# Designing a minibinder against MazF

The target is the mRNA interferase MazF from Actinomycetes.

Target sequence: MVNPRFGEVWNAPSGSVLPGGMLCLIVSSDDFNRIRRQYVIVEVVADQLSGDAIICDLGPIGVALTGAPFTVGSSWFAEAESPLAVLDKPIARRAADQIRAILGP

Starting binder: MSEVVRILRNIAEGFSNIRRIKPNAYIAGVRNAVKKESPEIRELVVRVMRRVYEELADPDEGLEVKDVEAFVELAKKILEEELS

Backbone model:
């Protein structure tokens, strides 16, 4: 049984709303994930094509599209065994901070 | 030489923000980082960085780049071997 956590990068499952093989970053807290069995994620893409997008640069693995978070259930991870990468907490928090900044007061 | 070394250093610094990375995601990241370089440089950097991963990564946990300078020095050594 997998336990996706804040700051982890996972594959999007085949047949999802994201292109197959696309990376996603978990930005919801471990408490939210455990209690709700739901995950707020952002897509991670190889490179940003526009300077207007709200993004968080993750280095070589790409950029997180922090301007477009969305919520998925645990079935999103049903085909996965482990995360592909785990970010250091400061960069994961930066991604979460960008999402907080687009929310109204 | 110094161009390739600069590329290796930039990649190492970029991975220092990732605590653990599995081999396929690591190689994809390396390819992404050099995608605008010439085909010769791309192939060379990927070969070097794959060998760095094999030397440093834990079979179960993947790779963590804690010491960028140590990582770069290993990559430079492997680069010299690949160019010989």

All structures here are computer models, and all effects on binding are predicted from them, not measured.

## 1. R20A+K35P

Is R20A+K35P a gain or a loss for binding? A predicted loss. Binder Ala20 keeps the arginine's backbone hydrogen bond and packing with target Val86, but Pro35 gives up the lysine's salt bridge to target Asp47. Binder Ala25 and Asn32 also lose touch with target Leu84 and Ala46, respectively. The proline seems the likelier cause, and the starting binder remains the current lead.

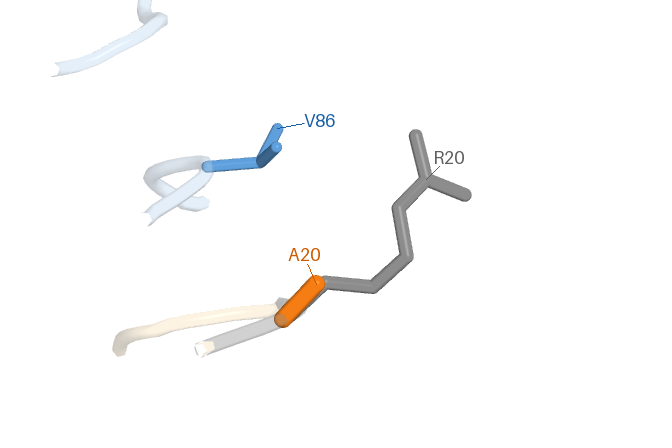
R20A beside target Val86, with the old side chain gray, the new one orange and the target blue. The close-ups each come from a single predicted structure, whose polar contacts are dashed; the discussion ignores those that don't recur across predictions.

## 2. K22Q+G29H

In which direction does K22Q+G29H push binding? Steeply downward, the prediction says. In the current lead, Lys22 pairs backbones with target Leu84, while Gly29 grazes target Pro60 and Ile61. The mutant cannot be placed reliably, so neither change can be singled out.

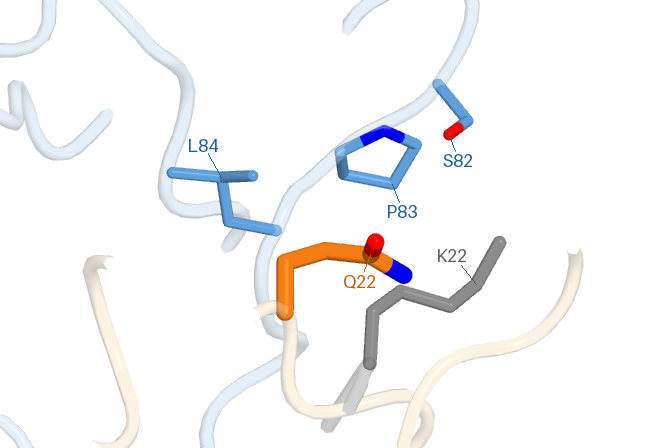
K22Q beside target Ser82, Pro83 and Leu84.

## 3. A25G+K35Y

Does A25G+K35Y improve or worsen binding? It greatly worsens predicted binding, leaving no dependable arrangement. Gly25 removes the methyl group that rests on target Leu84 and may loosen the binder's second helix. Tyr35 lacks the charge to pair with target Asp47.

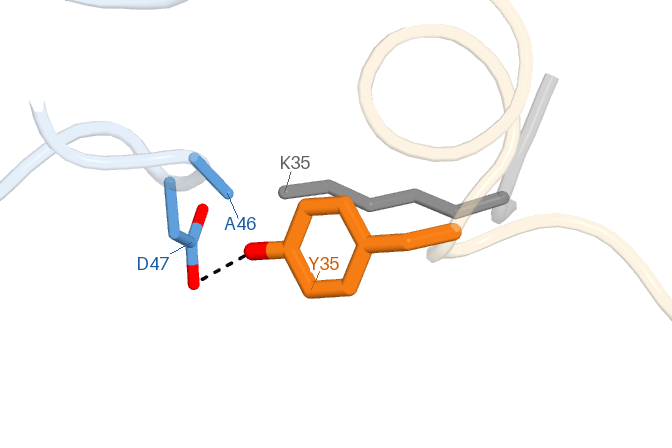
K35Y beside target Ala46 and Asp47.

## 4. G14L+R20T

A quick check on G14L+R20T: gain, loss or wash? A large predicted loss, with the new contacts uncertain. Binder Gly14 skims target Leu58, Gly59 and Pro60, where leucine may not fit. Branched Thr20 could also disturb the binder loop along target Val86.

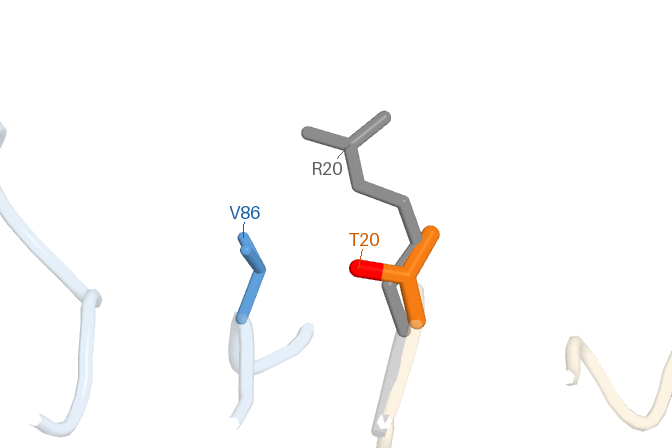
R20T beside target Val86.

## 5. F15W+R19A

Would you call F15W+R19A a gain or a loss? A heavy predicted loss, without a trustworthy complex. Binder Phe15 lies against target Pro60, where tryptophan may be too bulky. Ala19 could keep the arginine's backbone bond to target Val86, but offers less packing surface.

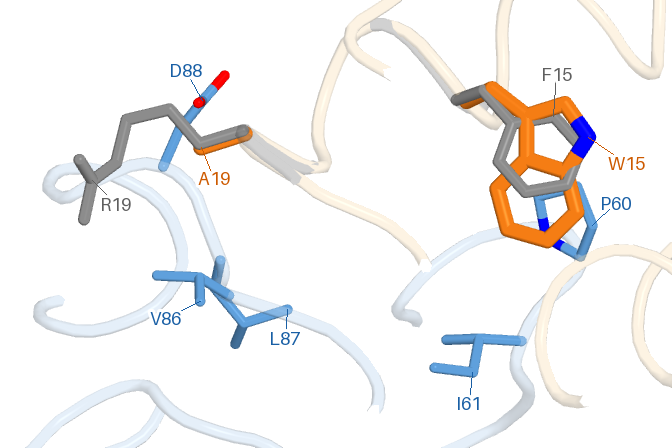
F15W and R19A with target Pro60, Ile61, Val86 and Asp88.

## 6. N17G+G29W

Which way does N17G+G29W move binding? Upward, as modelled. Where glycine hardly reached the target, binder Trp29 now presses against target Pro60, Ile61, Leu84 and Ala85. Gly17 keeps the backbone bond to target Asp88 but drops the contact with target Ile91.

Elsewhere, binder Ile18 gains target Leu87, while Ile21 eases off target Ala85, and Arg20 and Asn32 lose hydrogen bonds to target Val86 and Ala46, respectively. Covering a hydrophobic patch with a broad ring plausibly outweighs these losses, though neither change is tested alone. Both carry forward.

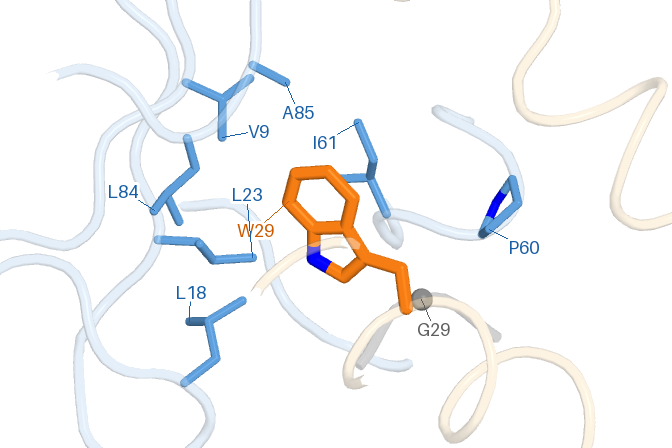
G29W among target Pro60, Ile61, Leu84 and Ala85.

## 7. R19M+N32I

Does R19M+N32I help or hurt binding? It is predicted to hurt badly, and the binder's position becomes unclear. Isoleucine cannot reproduce the hydrogen bond from binder Asn32 to the backbone of target Pro60. Met19 removes a positive charge beside target Val86.

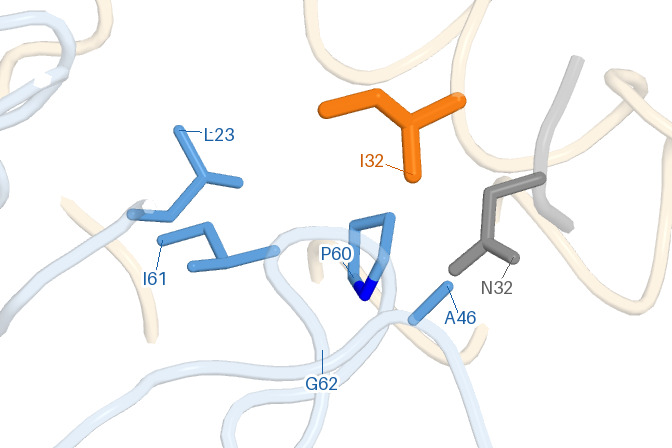
N32I near target Ala46, Pro60 and Ile61.

## 8. E13K+I21V+L63F

Gain, loss or wash for E13K+I21V+L63F? A predicted gain. Binder positions 13 and 63 make no lasting target contact before or after, and Val21, like isoleucine, only brushes target Leu84 and Ala85. Binder Lys22 adds packing against target Pro83, but the contacts do not clearly explain the gain. This mutant becomes the current lead.

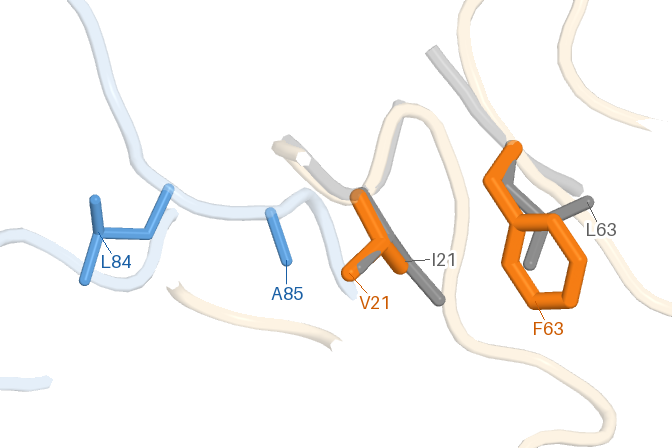
I21V and L63F, shown with target Leu84 and Ala85.

## 9. F15M+A33L

In your view, is F15M+A33L a gain or a loss? A large computed loss, with no reliable placement. Both binder positions face target Pro60, Phe15 closely and Ala33 marginally. Methionine gives up a flat ring suited to proline, and leucine may crowd the site.

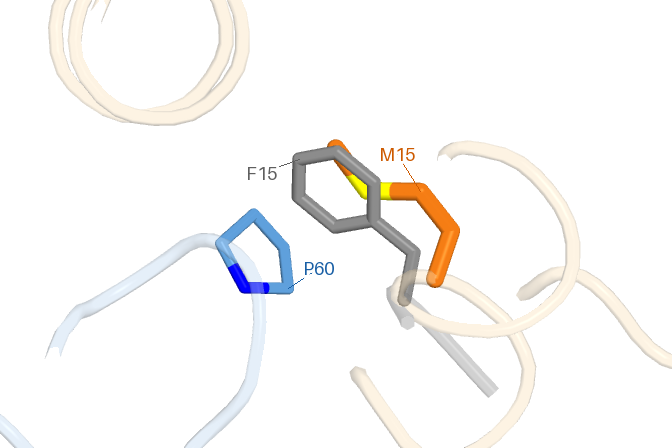
F15M beside target Pro60, overlaid on the earlier design's pose.

## 10. R19N+K22R+N24Q

Where does R19N+K22R+N24Q send binding? Far downward in the prediction, leaving the interface unresolved. In the current lead, Arg19 forms a salt bridge with target Asp88, which asparagine cannot make. Arg22 may also fit target Pro83 and Leu84 less well than lysine. Binder Asn24 has only a glancing contact with target Leu18 to lose.

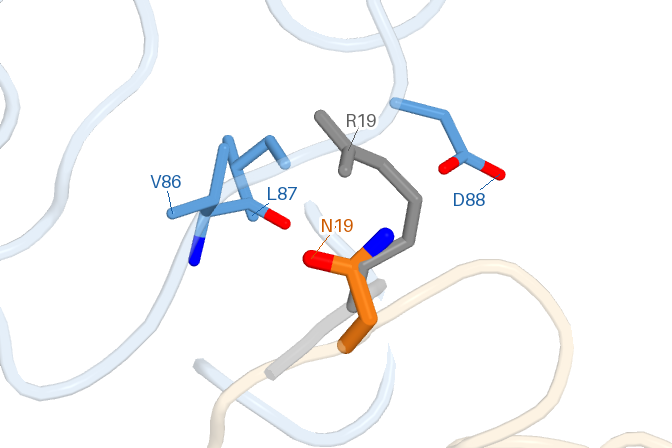
R19N beside target Val86, Leu87 and Asp88.

## 11. F15N+R19E+A25G

Is binding better or worse with F15N+R19E+A25G? Much worse, as computed, and no convincing complex emerges. Glu19 would bring a like charge toward target Asp88. Asn15 and Gly25 remove nonpolar surface that meets target Pro60 and Leu84, respectively, so each change could contribute.

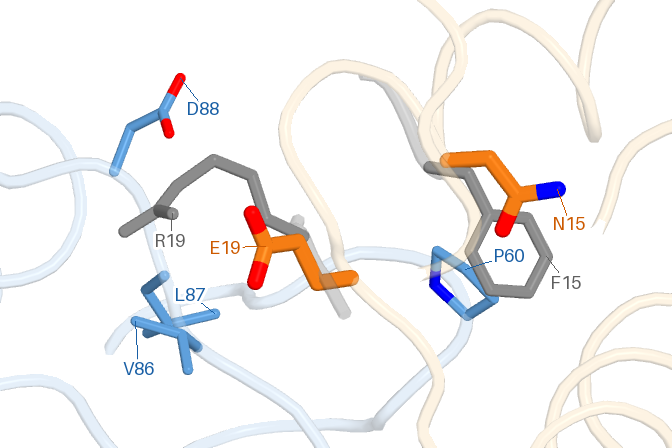
F15N and R19E with target Pro60, Val86 and Asp88, overlaid on the earlier design's pose.

## 12. R19M+R20W

Now R19M+R20W: gain, loss or wash? A large predicted loss, with the geometry in doubt. Both binder arginines rest against target Val86. Met19 forfeits the salt bridge to target Asp88, and rigid Trp20 may be hard to accommodate.

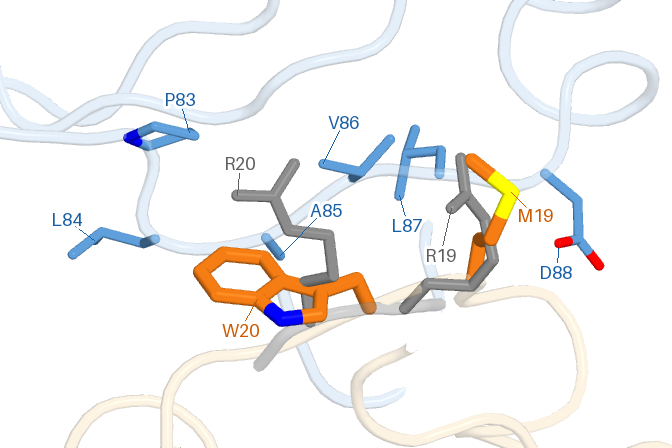
R19M and R20W along target Pro83 through Asp88.

## 13. A33T+I78F

Would you judge A33T+I78F a gain or a loss? A predicted gain. Thr33 grazes target Pro60 just as alanine does, and position 78, in the binder's fourth helix, has no stable target contact either way. Binder Ile18 now reaches target Pro60. A small repacking of the binder is possible, but the contacts leave the cause open. Both changes join the current lead.

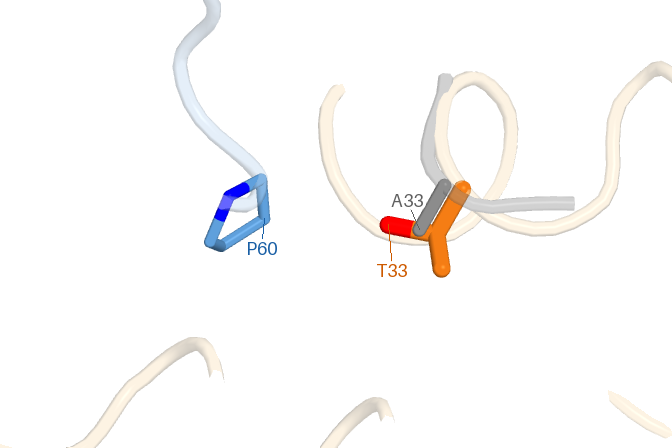
A33T beside target Pro60.

## 14. V21I+K22A+W29F

In which direction does V21I+K22A+W29F shift binding? Sharply downward, as predicted, with no settled fit. In the current lead, Trp29 also reaches target Val9, and Lys22 hydrogen-bonds to target Ser82. Phenylalanine would cover less of the hydrophobic patch, and alanine lacks lysine's reach. Ile21 simply restores the starting residue.

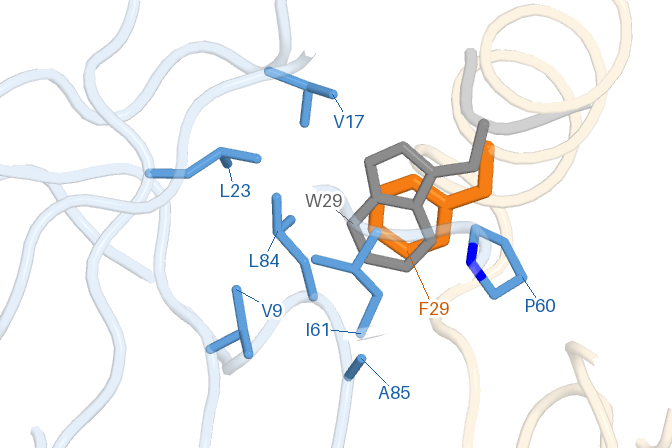
W29F among target Val9, Pro60, Ile61, Leu84 and Ala85.

## 15. R19M+R20N+N32F

Does R19M+R20N+N32F strengthen or weaken binding? It is expected to weaken it greatly, and the new contacts cannot be trusted. Met19 cannot form the salt bridge to target Asp88, Asn20 offers target Val86 a shorter side chain, and the Phe32 ring cannot hydrogen-bond to target Pro60.

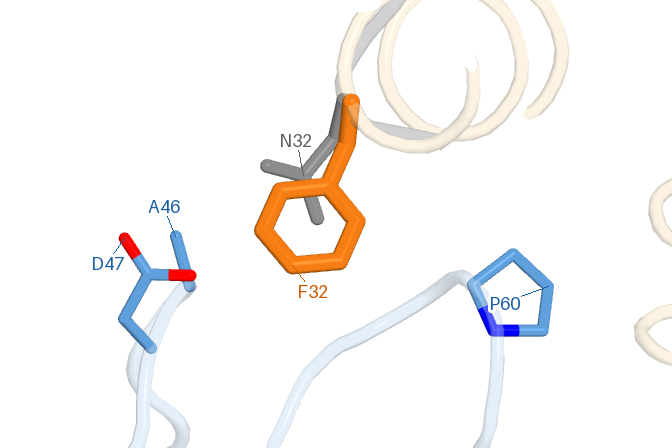
N32F near target Ala46, Asp47 and Pro60, overlaid on the earlier design's pose.

## 16. K22S+W29Y+T33F

A quick check on K22S+W29Y+T33F: gain, loss or wash? A large modelled loss, without a credible binding position. Ser22 is probably too short to lie along target Ser82 through Leu84. Tyr29 brings a smaller ring and a polar hydroxyl to the hydrophobic patch, while Phe33 may collide with target Pro60.

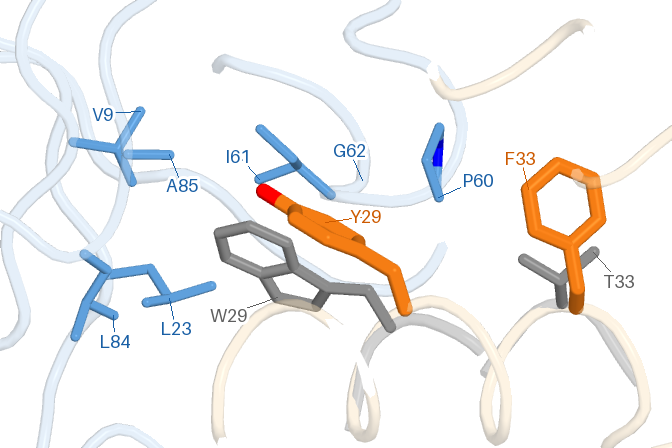
W29Y and T33F with target Val9, Pro60, Ile61 and Leu84, overlaid on the earlier design's pose.

## 17. I18T+R20Q

Does I18T+R20Q amount to a gain or a loss? A steep predicted loss, with the complex poorly defined. Binder Ile18 nestles among target Pro60, Ile61 and Leu87, nonpolar neighbors that probably suit threonine less well. Gln20 also shortens the side chain against target Val86.

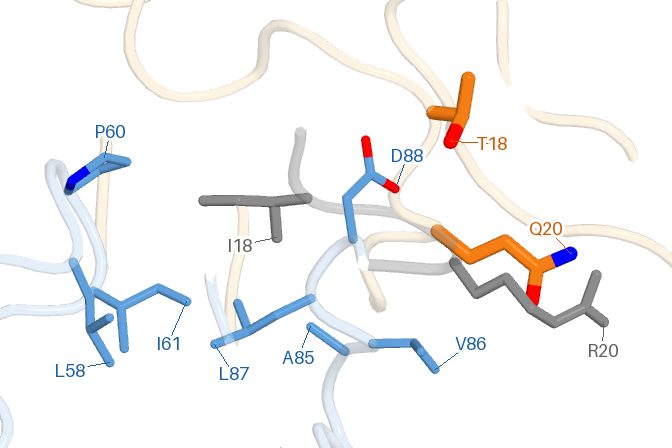
I18T and R20Q with target Pro60, Ile61, Val86 and Leu87, overlaid on the earlier design's pose.

## 18. F15L+V21F

Which way does F15L+V21F push binding? Far downward, by prediction, and the mutant finds no clear placement. Leu15 stays hydrophobic but removes the aromatic face against target Pro60. Phe21 adds bulk near target Leu84 and Ala85, possibly displacing the binder loop.

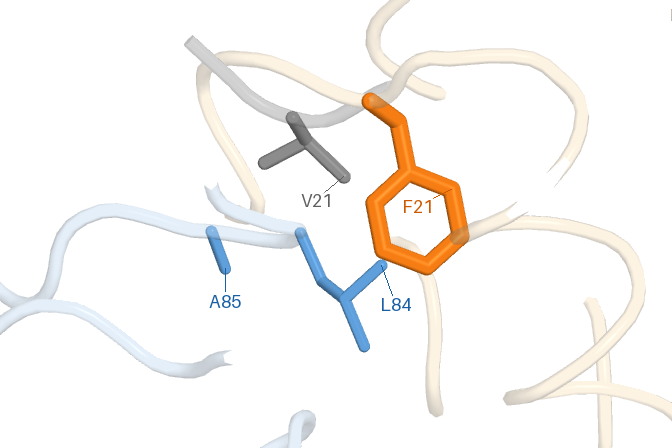
V21F beside target Leu84 and Ala85.

## 19. P39E+S84N

Gain, loss or wash for P39E+S84N? A predicted wash. Binder position 39, in the third helix, and position 84, at the chain's end, make no persistent target contact before or after. The current lead stays.

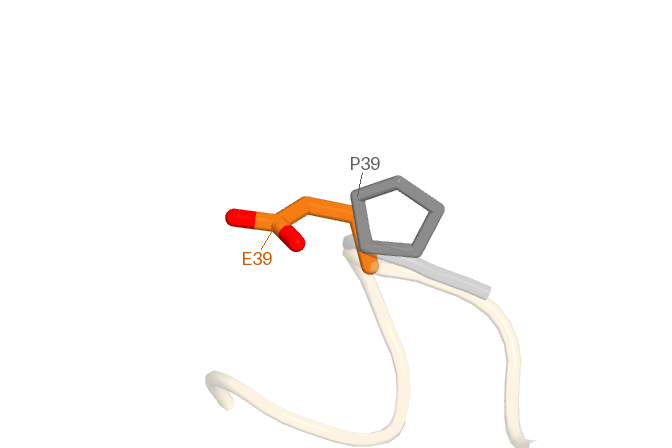
P39E, with no target residue near enough to draw.

## What the predictions favor

The best design is mutant 13, which carries E13K+N17G+I21V+G29W+A33T+L63F+I78F. It is predicted to bind far better than the start, and its interface is modelled with confidence.

Final binder: MSEVVRILRNIAKGFSGIRRVKPNAYIAWVRNTVKKESPEIRELVVRVMRRVYEELADPDEGFEVKDVEAFVELAKKFLEEELS

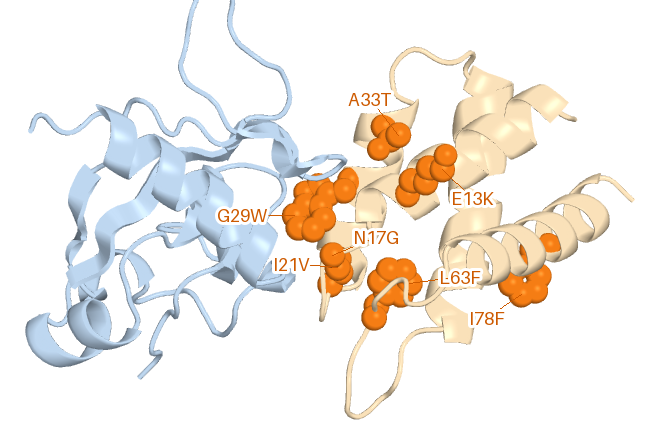
The final complex, with the target pale blue, the binder pale orange and side chains that differ from the start as orange spheres.

The predictions favor a binder loop whose backbone pairs with the target's: Gly17, Arg19 and Lys22 bond to target Asp88, Val86 and Leu84, respectively. They also favor hydrophobic cover around target Pro60, supplied by aromatic Phe15, branched Ile18 and the broad ring of Trp29, with small Ala25 against target Leu84.

Polar side chains complete the site. Positive Arg19 and Lys35 meet target Asp88 and Asp47, Lys22 hydrogen-bonds to target Ser82, and Asn32 bonds to the backbone of target Pro60. The long Arg20 side chain lies against target Val86.

On the binder, the predictions argue against removing the positive charge at 19 or 35, shrinking Ile18, Ala25 or Trp29, making Asn32 hydrophobic, or replacing Phe15, Arg20 or Lys22. Because every mutant combines changes, each of these preferences is an inference.